# Interface replacements in a nanobody against a bacterial TfoX N-terminal domain protein

The target was a bacterial TfoX N-terminal domain-containing protein. Its site spanned strands and loops, mixing aromatic and aliphatic side chains with basic ones.

Target sequence: MPYNKEIEDRIDALIRTWPNIDKKKMFGGICYLINGNMCFGIWKDYLIVRASVETTGKKLQEKHVKPFDITGKPMKGWFMVEQEGWRTPEDLGVWLTIGKDFALTLPEK

Starting nanobody: QVQLQESGGGLVQAGGSLRLSCAASGNIDDDYSMGWYRQAPGKEREFVAAILVGDDTFYADSVKGRFTISRDNAKNTVYLQMNSLKPEDTAVYYCASLFRDYWGQGTQVTVSS

The predicted pose of the binder on its target:
């Protein structure tokens, strides 16, 4: 598989009761959307998280957080987190909530 | 296996417009994230624009405000509308999948002064 299925299972367990969330496959990944806006996803062994530019800048200073640079350069408002950054369900839930809260600030698509 | 085919390149005068298309075929049942890259003679390939699942878009600073990426999922086709073209936009333009290593063969865009 092009992405880690165990990550998908852990996310799905945590968000089971979240309303208006959709899951879509990508070439090489999984994308989760709330009201049509991507909030987080999975690529390889990374958790991809969307946030404000300000929040992204702060989170990139944390251990295990890397720029999301799939285009060849860092994408503003996006970062990725290594598995060591969300070993517990509680830590994973914090990252997922960051993405959810930002996506809910966006116009519905 | 996915195949990507670019079209719509050509010669255009500075200030003009072109619209590139990238048709995807093959085993493409997944939604996808796609990008446009370009390579001028003697230069490294550079990012131009991308469109993600959910239709969020990103642009290189050099093309922002002039180029627009869009998608028609029913046709499995991604477009690059290029307006206000400049001679420095002259390059071979490639479409590519962002998360996999699938690339088109490229289409030449030449902008004359």

All structures and binding outcomes were computational predictions, and none was measured experimentally. Numbering is sequential along each chain rather than by an antibody scheme, and residues belong to the nanobody unless marked as the target's.

In the starting model, V2, I28, Y32, S97 and R100 surrounded target F27. F99 lay against target M26, G28, W43, F68 and I70, while D56 formed salt bridges with target R50 and K109. Each mutant was made from, and compared with, the best design so far, called the working design.

## D30N + D31T

D30N + D31T, in CDR1, was predicted to impair binding. N30 lost the aspartate's contact with target K25, and T31 only grazed target K24, with which D31 had formed a salt bridge. Removing negative charge beside these lysines probably outweighed the contacts gained elsewhere.

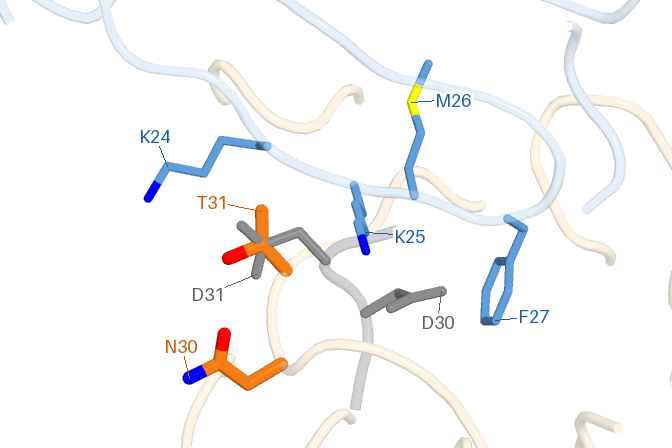
D30N + D31T near target K24 and K25, with old side chains gray, new ones orange and target residues blue. Each close-up shows one of several predicted models, with close polar atoms joined by dashes; the text follows the consensus of the predictions, so the two can differ.

## Y32F + R100Q

Y32F + R100Q left predicted binding about the same and was not adopted. F32 in CDR1 still met target F27, and Q100 in CDR3 kept the arginine's contacts with target F27 and G28. Neither the hydroxyl nor the positive charge appeared essential.

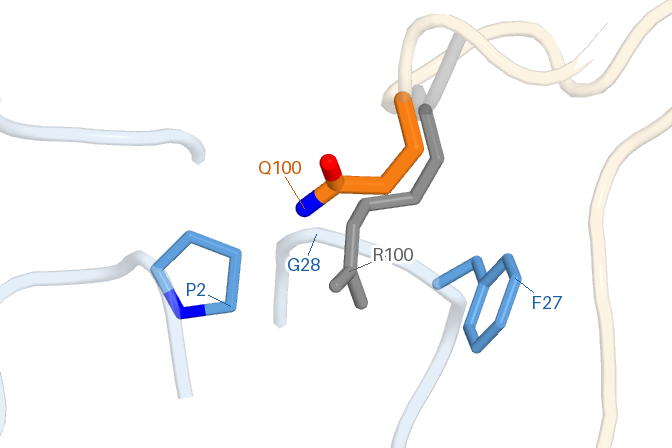
R100Q beside target P2, F27 and G28.

## D30H + F58W

D30H + F58W was predicted to impair binding severely. D30 had touched target K25, and F58 in CDR2 had rested on target M75 and W78. The mutant could not be placed reliably, so lost charge and excess bulk remained only possible explanations.

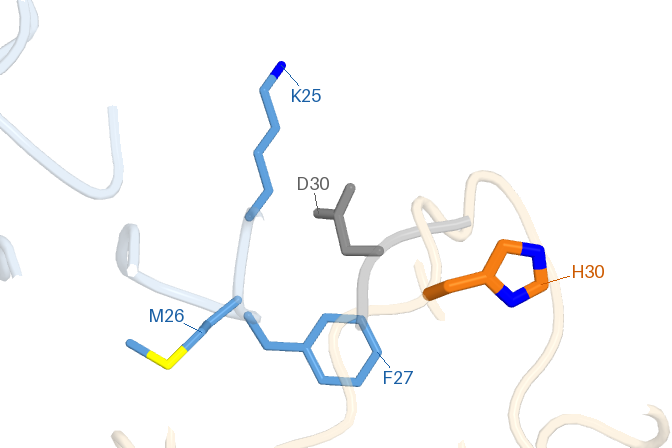
D30H near target K25, M26 and F27.

## D30G + D56N + F99Y

A large impairment of binding was predicted for D30G + D56N + F99Y. The replacements removed a side chain touching target K25, neutralized the partner of target R50 and K109, and added a hydroxyl in a largely hydrophobic patch. Without a dependable model, none could be singled out.

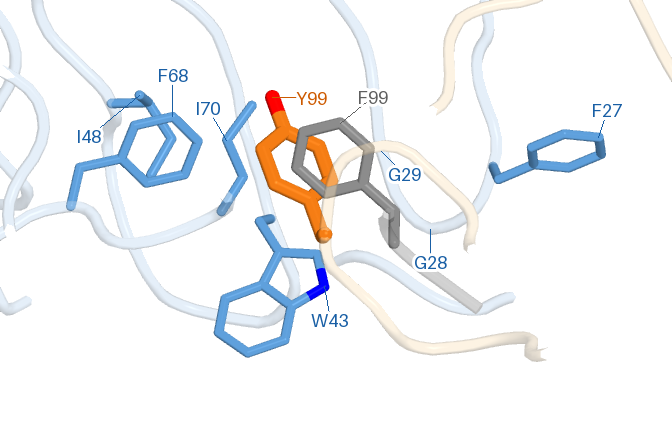
F99Y among target W43, I48, F68 and I70.

## V53Y + D55L

V53Y + D55L, in CDR2, was predicted to impair binding greatly. V53 had fitted against target K24, M26 and C31, whereas D55 had only brushed target K109. Tyrosine may have been too large for the valine's space, although the mutant's position was uncertain.

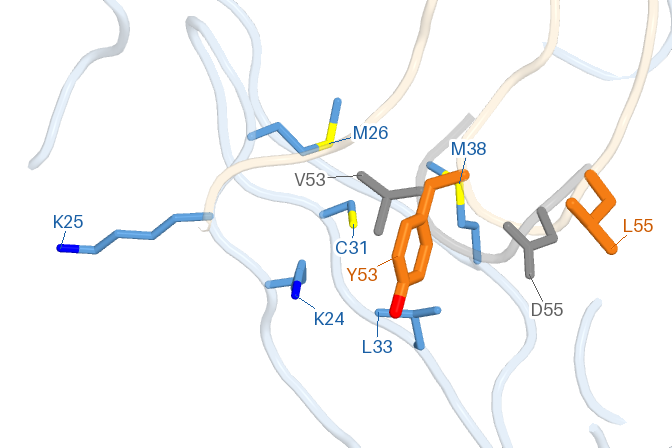
V53Y + D55L near target K24, M26 and C31.

## I28V + G54S + S97G

For I28V + G54S + S97G, predicted binding fell steeply. I28 and S97 had flanked target F27, and the G54 backbone had hydrogen-bonded to target K109. Exchanging glycines could have altered the CDR2 and CDR3 loop shapes, but no reliable structure emerged to show this.

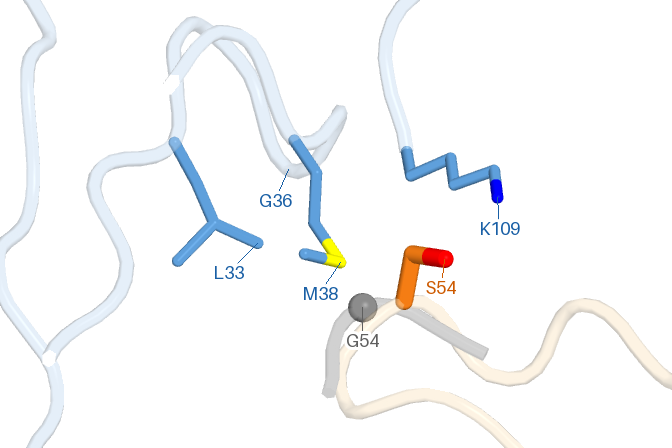
G54S beside target L33, G36, M38 and K109.

## I28V + Y32F + R100Q

I28V + Y32F + R100Q made no clear difference to predicted binding, and the starting nanobody remained the working design. All three positions kept their contact with target F27. The tolerance of V28 here suggested that G54S, S97G or both lay behind the preceding loss.

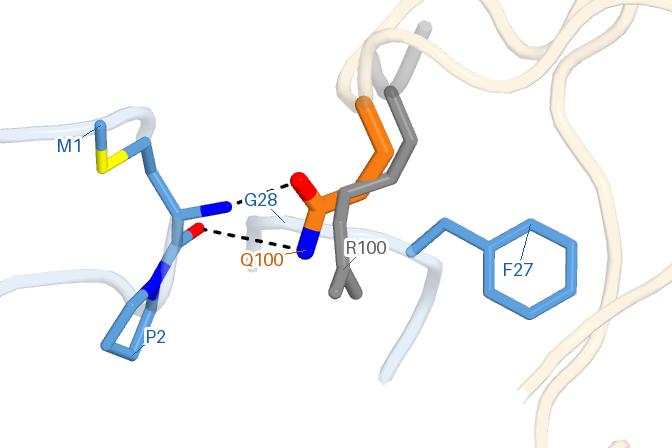
R100Q with target M1, P2, F27 and G28.

## D29V + L98M + R100Q

D29V + L98M + R100Q was predicted to improve binding and became the working design. D29 had made no steady contact, but V29 reached target M26 and F27. L98 had only skimmed target I70, whereas the longer, flexible M98 met target M26 and F68. Q100 left target F27 and G28 and lightly touched target I70.

D30 also gained a backbone hydrogen bond with target K25, although D31 lost its salt bridge. Since R100Q had appeared in two neutral mutants, the added hydrophobic contact from V29 and M98 was the likelier source of the gain.

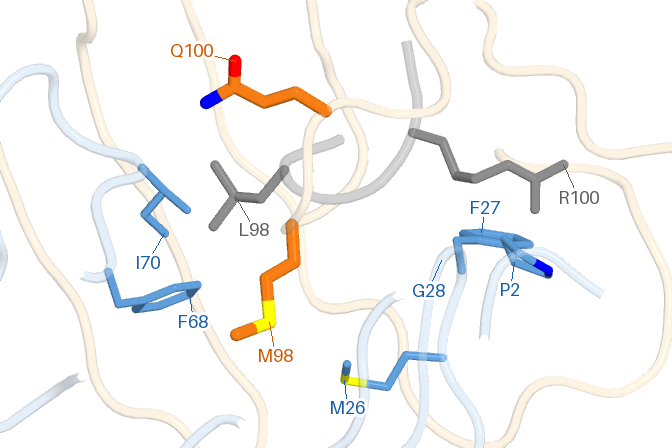
L98M + R100Q near target M26, F27, F68 and I70.

## F99M + D101Y

F99M + D101Y, in CDR3, was predicted to impair binding sharply. In the working design, F99 lay among target M26, G28, W43, I48 and F68, and D101 hydrogen-bonded to target W43. Losing either the ring or the carboxylate could have mattered, but the mutant's contacts could not be established.

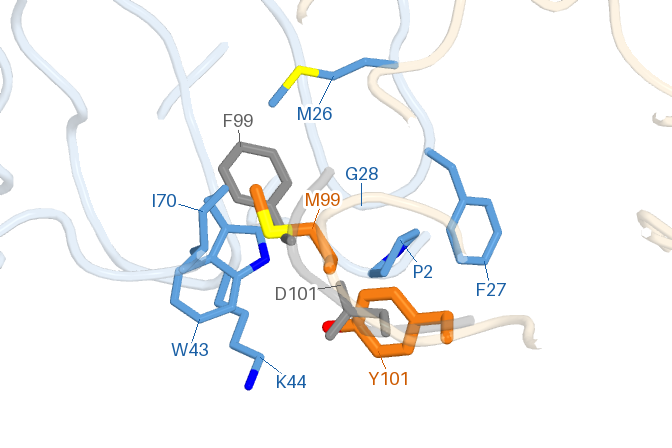
F99M + D101Y near target M26, G28 and W43.

## D56E + Q100L

With D56E + Q100L, binding was predicted to be much weaker. D56 had bridged target R50 and K109, while Q100 had scarcely met target I70. Glutamate kept the charge at a longer reach, and leucine removed a polar group. The modelled complex was too uncertain to separate these effects.

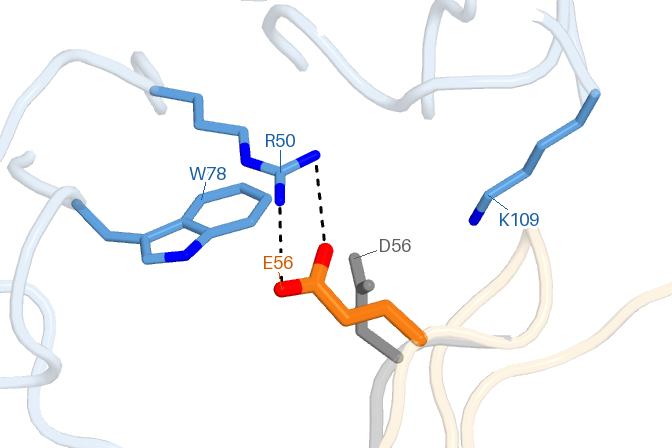
D56E beside target R50, W78 and K109.

## Y32W + Y102F

Y32W + Y102F was predicted to impair binding. Both positions stayed against target F27, but D30 lost contact with target K24, and V53 with target M26. The larger tryptophan may have displaced nearby loops, though its effect was not isolated.

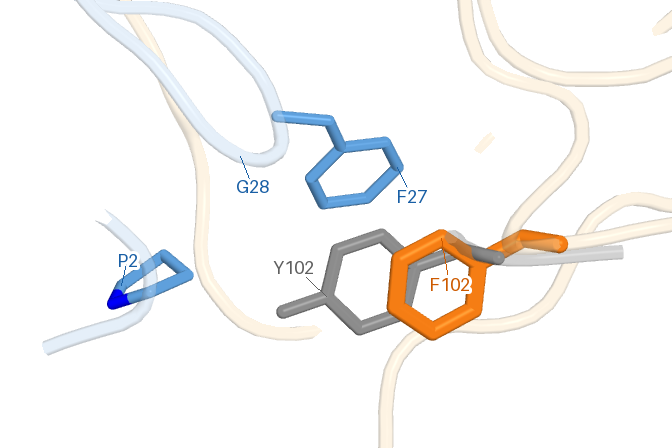
Y102F near target P2, F27 and G28.

## V29I + Y32D

V29I + Y32D was predicted to impair binding heavily. I29 kept the valine's contacts, and D32 touched target M26 and F27, hydrogen-bonding to the latter's backbone. However, D30 lost its backbone bond to target K25. That loss, or the cost of placing a charge beside hydrophobic residues, may have outweighed the new contacts.

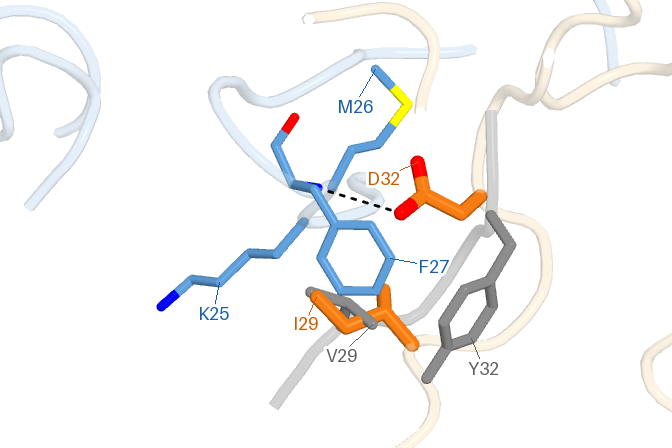
V29I + Y32D beside target K25, M26 and F27.

## A50V + F58Y

A50V + F58Y, in CDR2, was predicted to improve binding and was carried forward. V50 packed against target I70, which alanine had hardly reached. Y58 kept the ring contact with target M75 and added a hydrogen bond to target W78. Q100 also gained a bond to the backbone of target I70. Both replacements plausibly helped by adding a little reach.

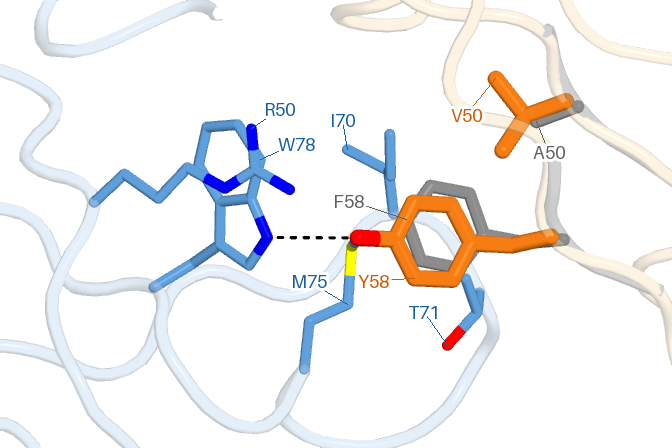
A50V + F58Y near target I70, M75 and W78.

## D31E + V53P

Improved binding was predicted for D31E + V53P, which became the working design. E31 retained the backbone hydrogen bond that D31 by then made with target K25, and also lay against target K24. P53 kept target M26 and C31, exchanging target K24 and L33 for M38. Glutamate's length or proline's stiffening of CDR2 may have contributed.

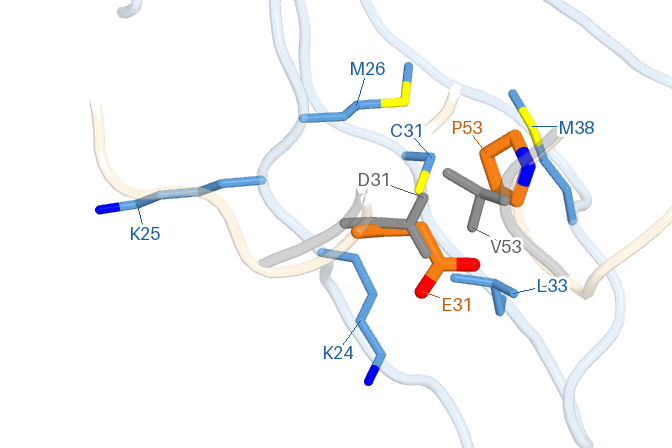
D31E + V53P among target K24, K25, M26, C31 and M38.

## D56E + Y58S + D101S

D56E + Y58S + D101S was predicted to impair binding severely. E56 preserved both salt bridges, but S58 lost the bond to target W78 and most contact with target M75, and S101 no longer engaged target W43. The serines were probably too short, although a cost from E56 could not be excluded.

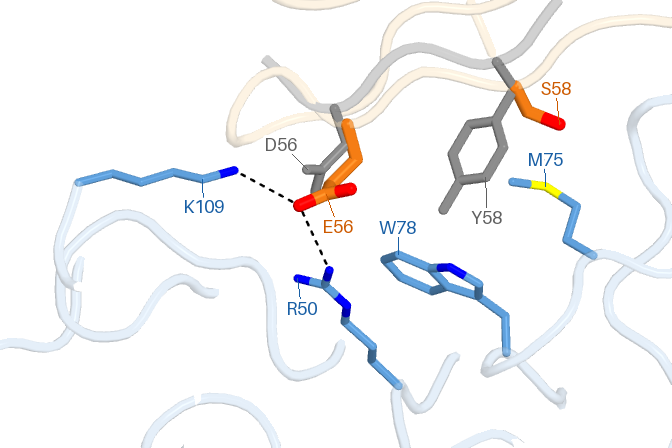
D56E + Y58S near target R50, M75, W78 and K109.

## L52M + D56Y + D101F

Predicted binding dropped greatly with L52M + D56Y + D101F. Position 52 moved from target W78 to M38. Y56 touched target M38 and R50 and hydrogen-bonded to target W78, but could not form the salt bridges. F101 left target W43 for F27. The new packing apparently did not compensate for the aspartates' polar interactions.

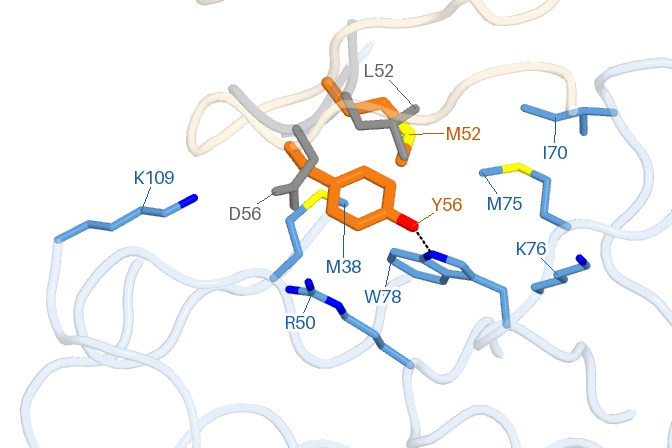
L52M + D56Y among target M38, R50, W78 and K109.

## F99M + Q100I + D101L

F99M + Q100I + D101L was predicted to impair binding strongly. M99 retained only target G28 and W43, I100 lost the bond to the backbone of target I70, and L101 shifted from target W43 to F27. CDR3 seemed to need a particular shape and hydrogen bonds as well as hydrophobicity.

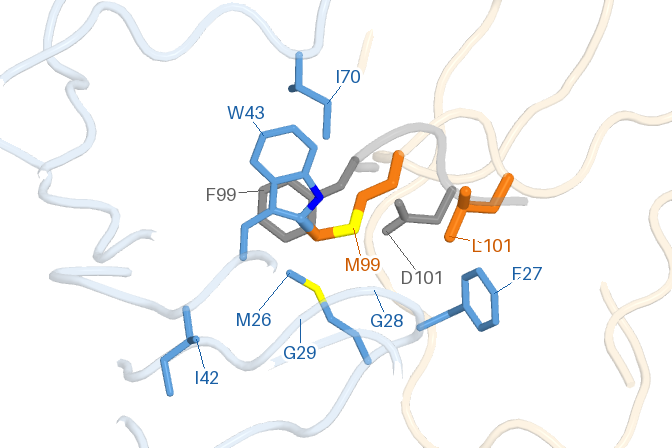
F99M + D101L near target F27, G28, W43 and I70.

## D56S + Y58F

D56S + Y58F was predicted to impair binding by a wide margin. S56 barely reached target R50 and K109, and F58 kept target M75 but lost the bond to target W78. Because earlier working designs had carried F58, the missing salt bridges were the likelier main cause.

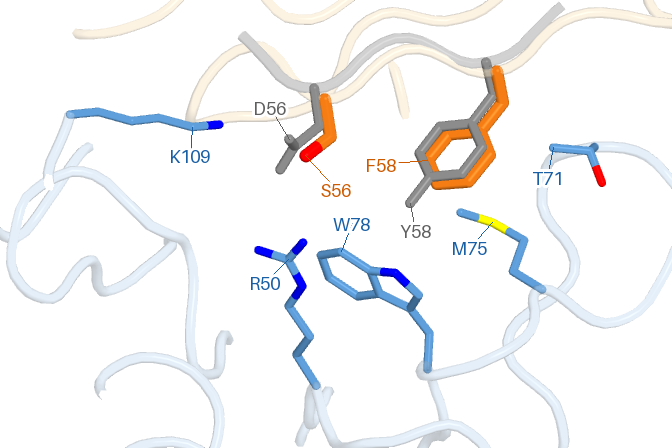
D56S + Y58F beside target R50, M75, W78 and K109.

## The final design and the target's preferences

The best design carried D29V + D31E + A50V + V53P + F58Y + L98M + R100Q. It was predicted to bind far better than the starting nanobody, with a confidently modelled interface.

Final nanobody: QVQLQESGGGLVQAGGSLRLSCAASGNIVDEYSMGWYRQAPGKEREFVAVILPGDDTYYADSVKGRFTISRDNAKNTVYLQMNSLKPEDTAVYYCASMFQDYWGQGTQVTVSS

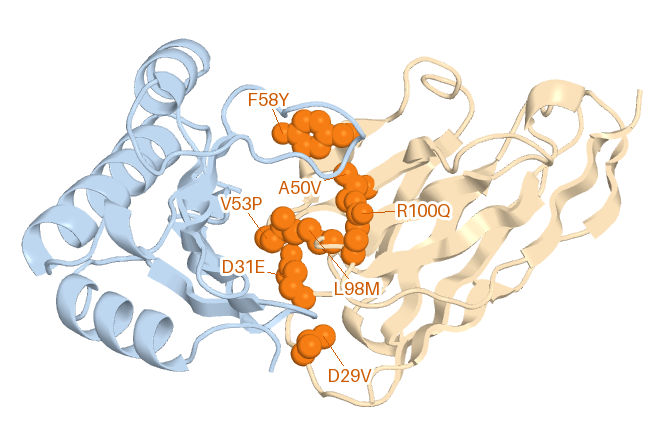
The final complex, with the target pale blue, the nanobody pale orange and replaced side chains as orange spheres.

The predictions favored hydrophobic cover for target M26 and F27, supplied by V29, Y32, M98 and Y102, and an aromatic F99 against target W43, I48 and F68. They also favored compact nonpolar residues at nanobody positions 50 and 53. Around these lay the polar contacts: D56 with target R50 and K109, Y58 with target W78, D101 with target W43, and the backbone of the acidic D30 and E31 with target K25.

Replacements were always tested in groups, so individual roles remained inferences. The predictions disfavored mutants that neutralized nanobody positions 30, 31, 56 or 101, lengthened D56, replaced F99, put a bulky ring at 53, or placed aspartate or tryptophan at 32.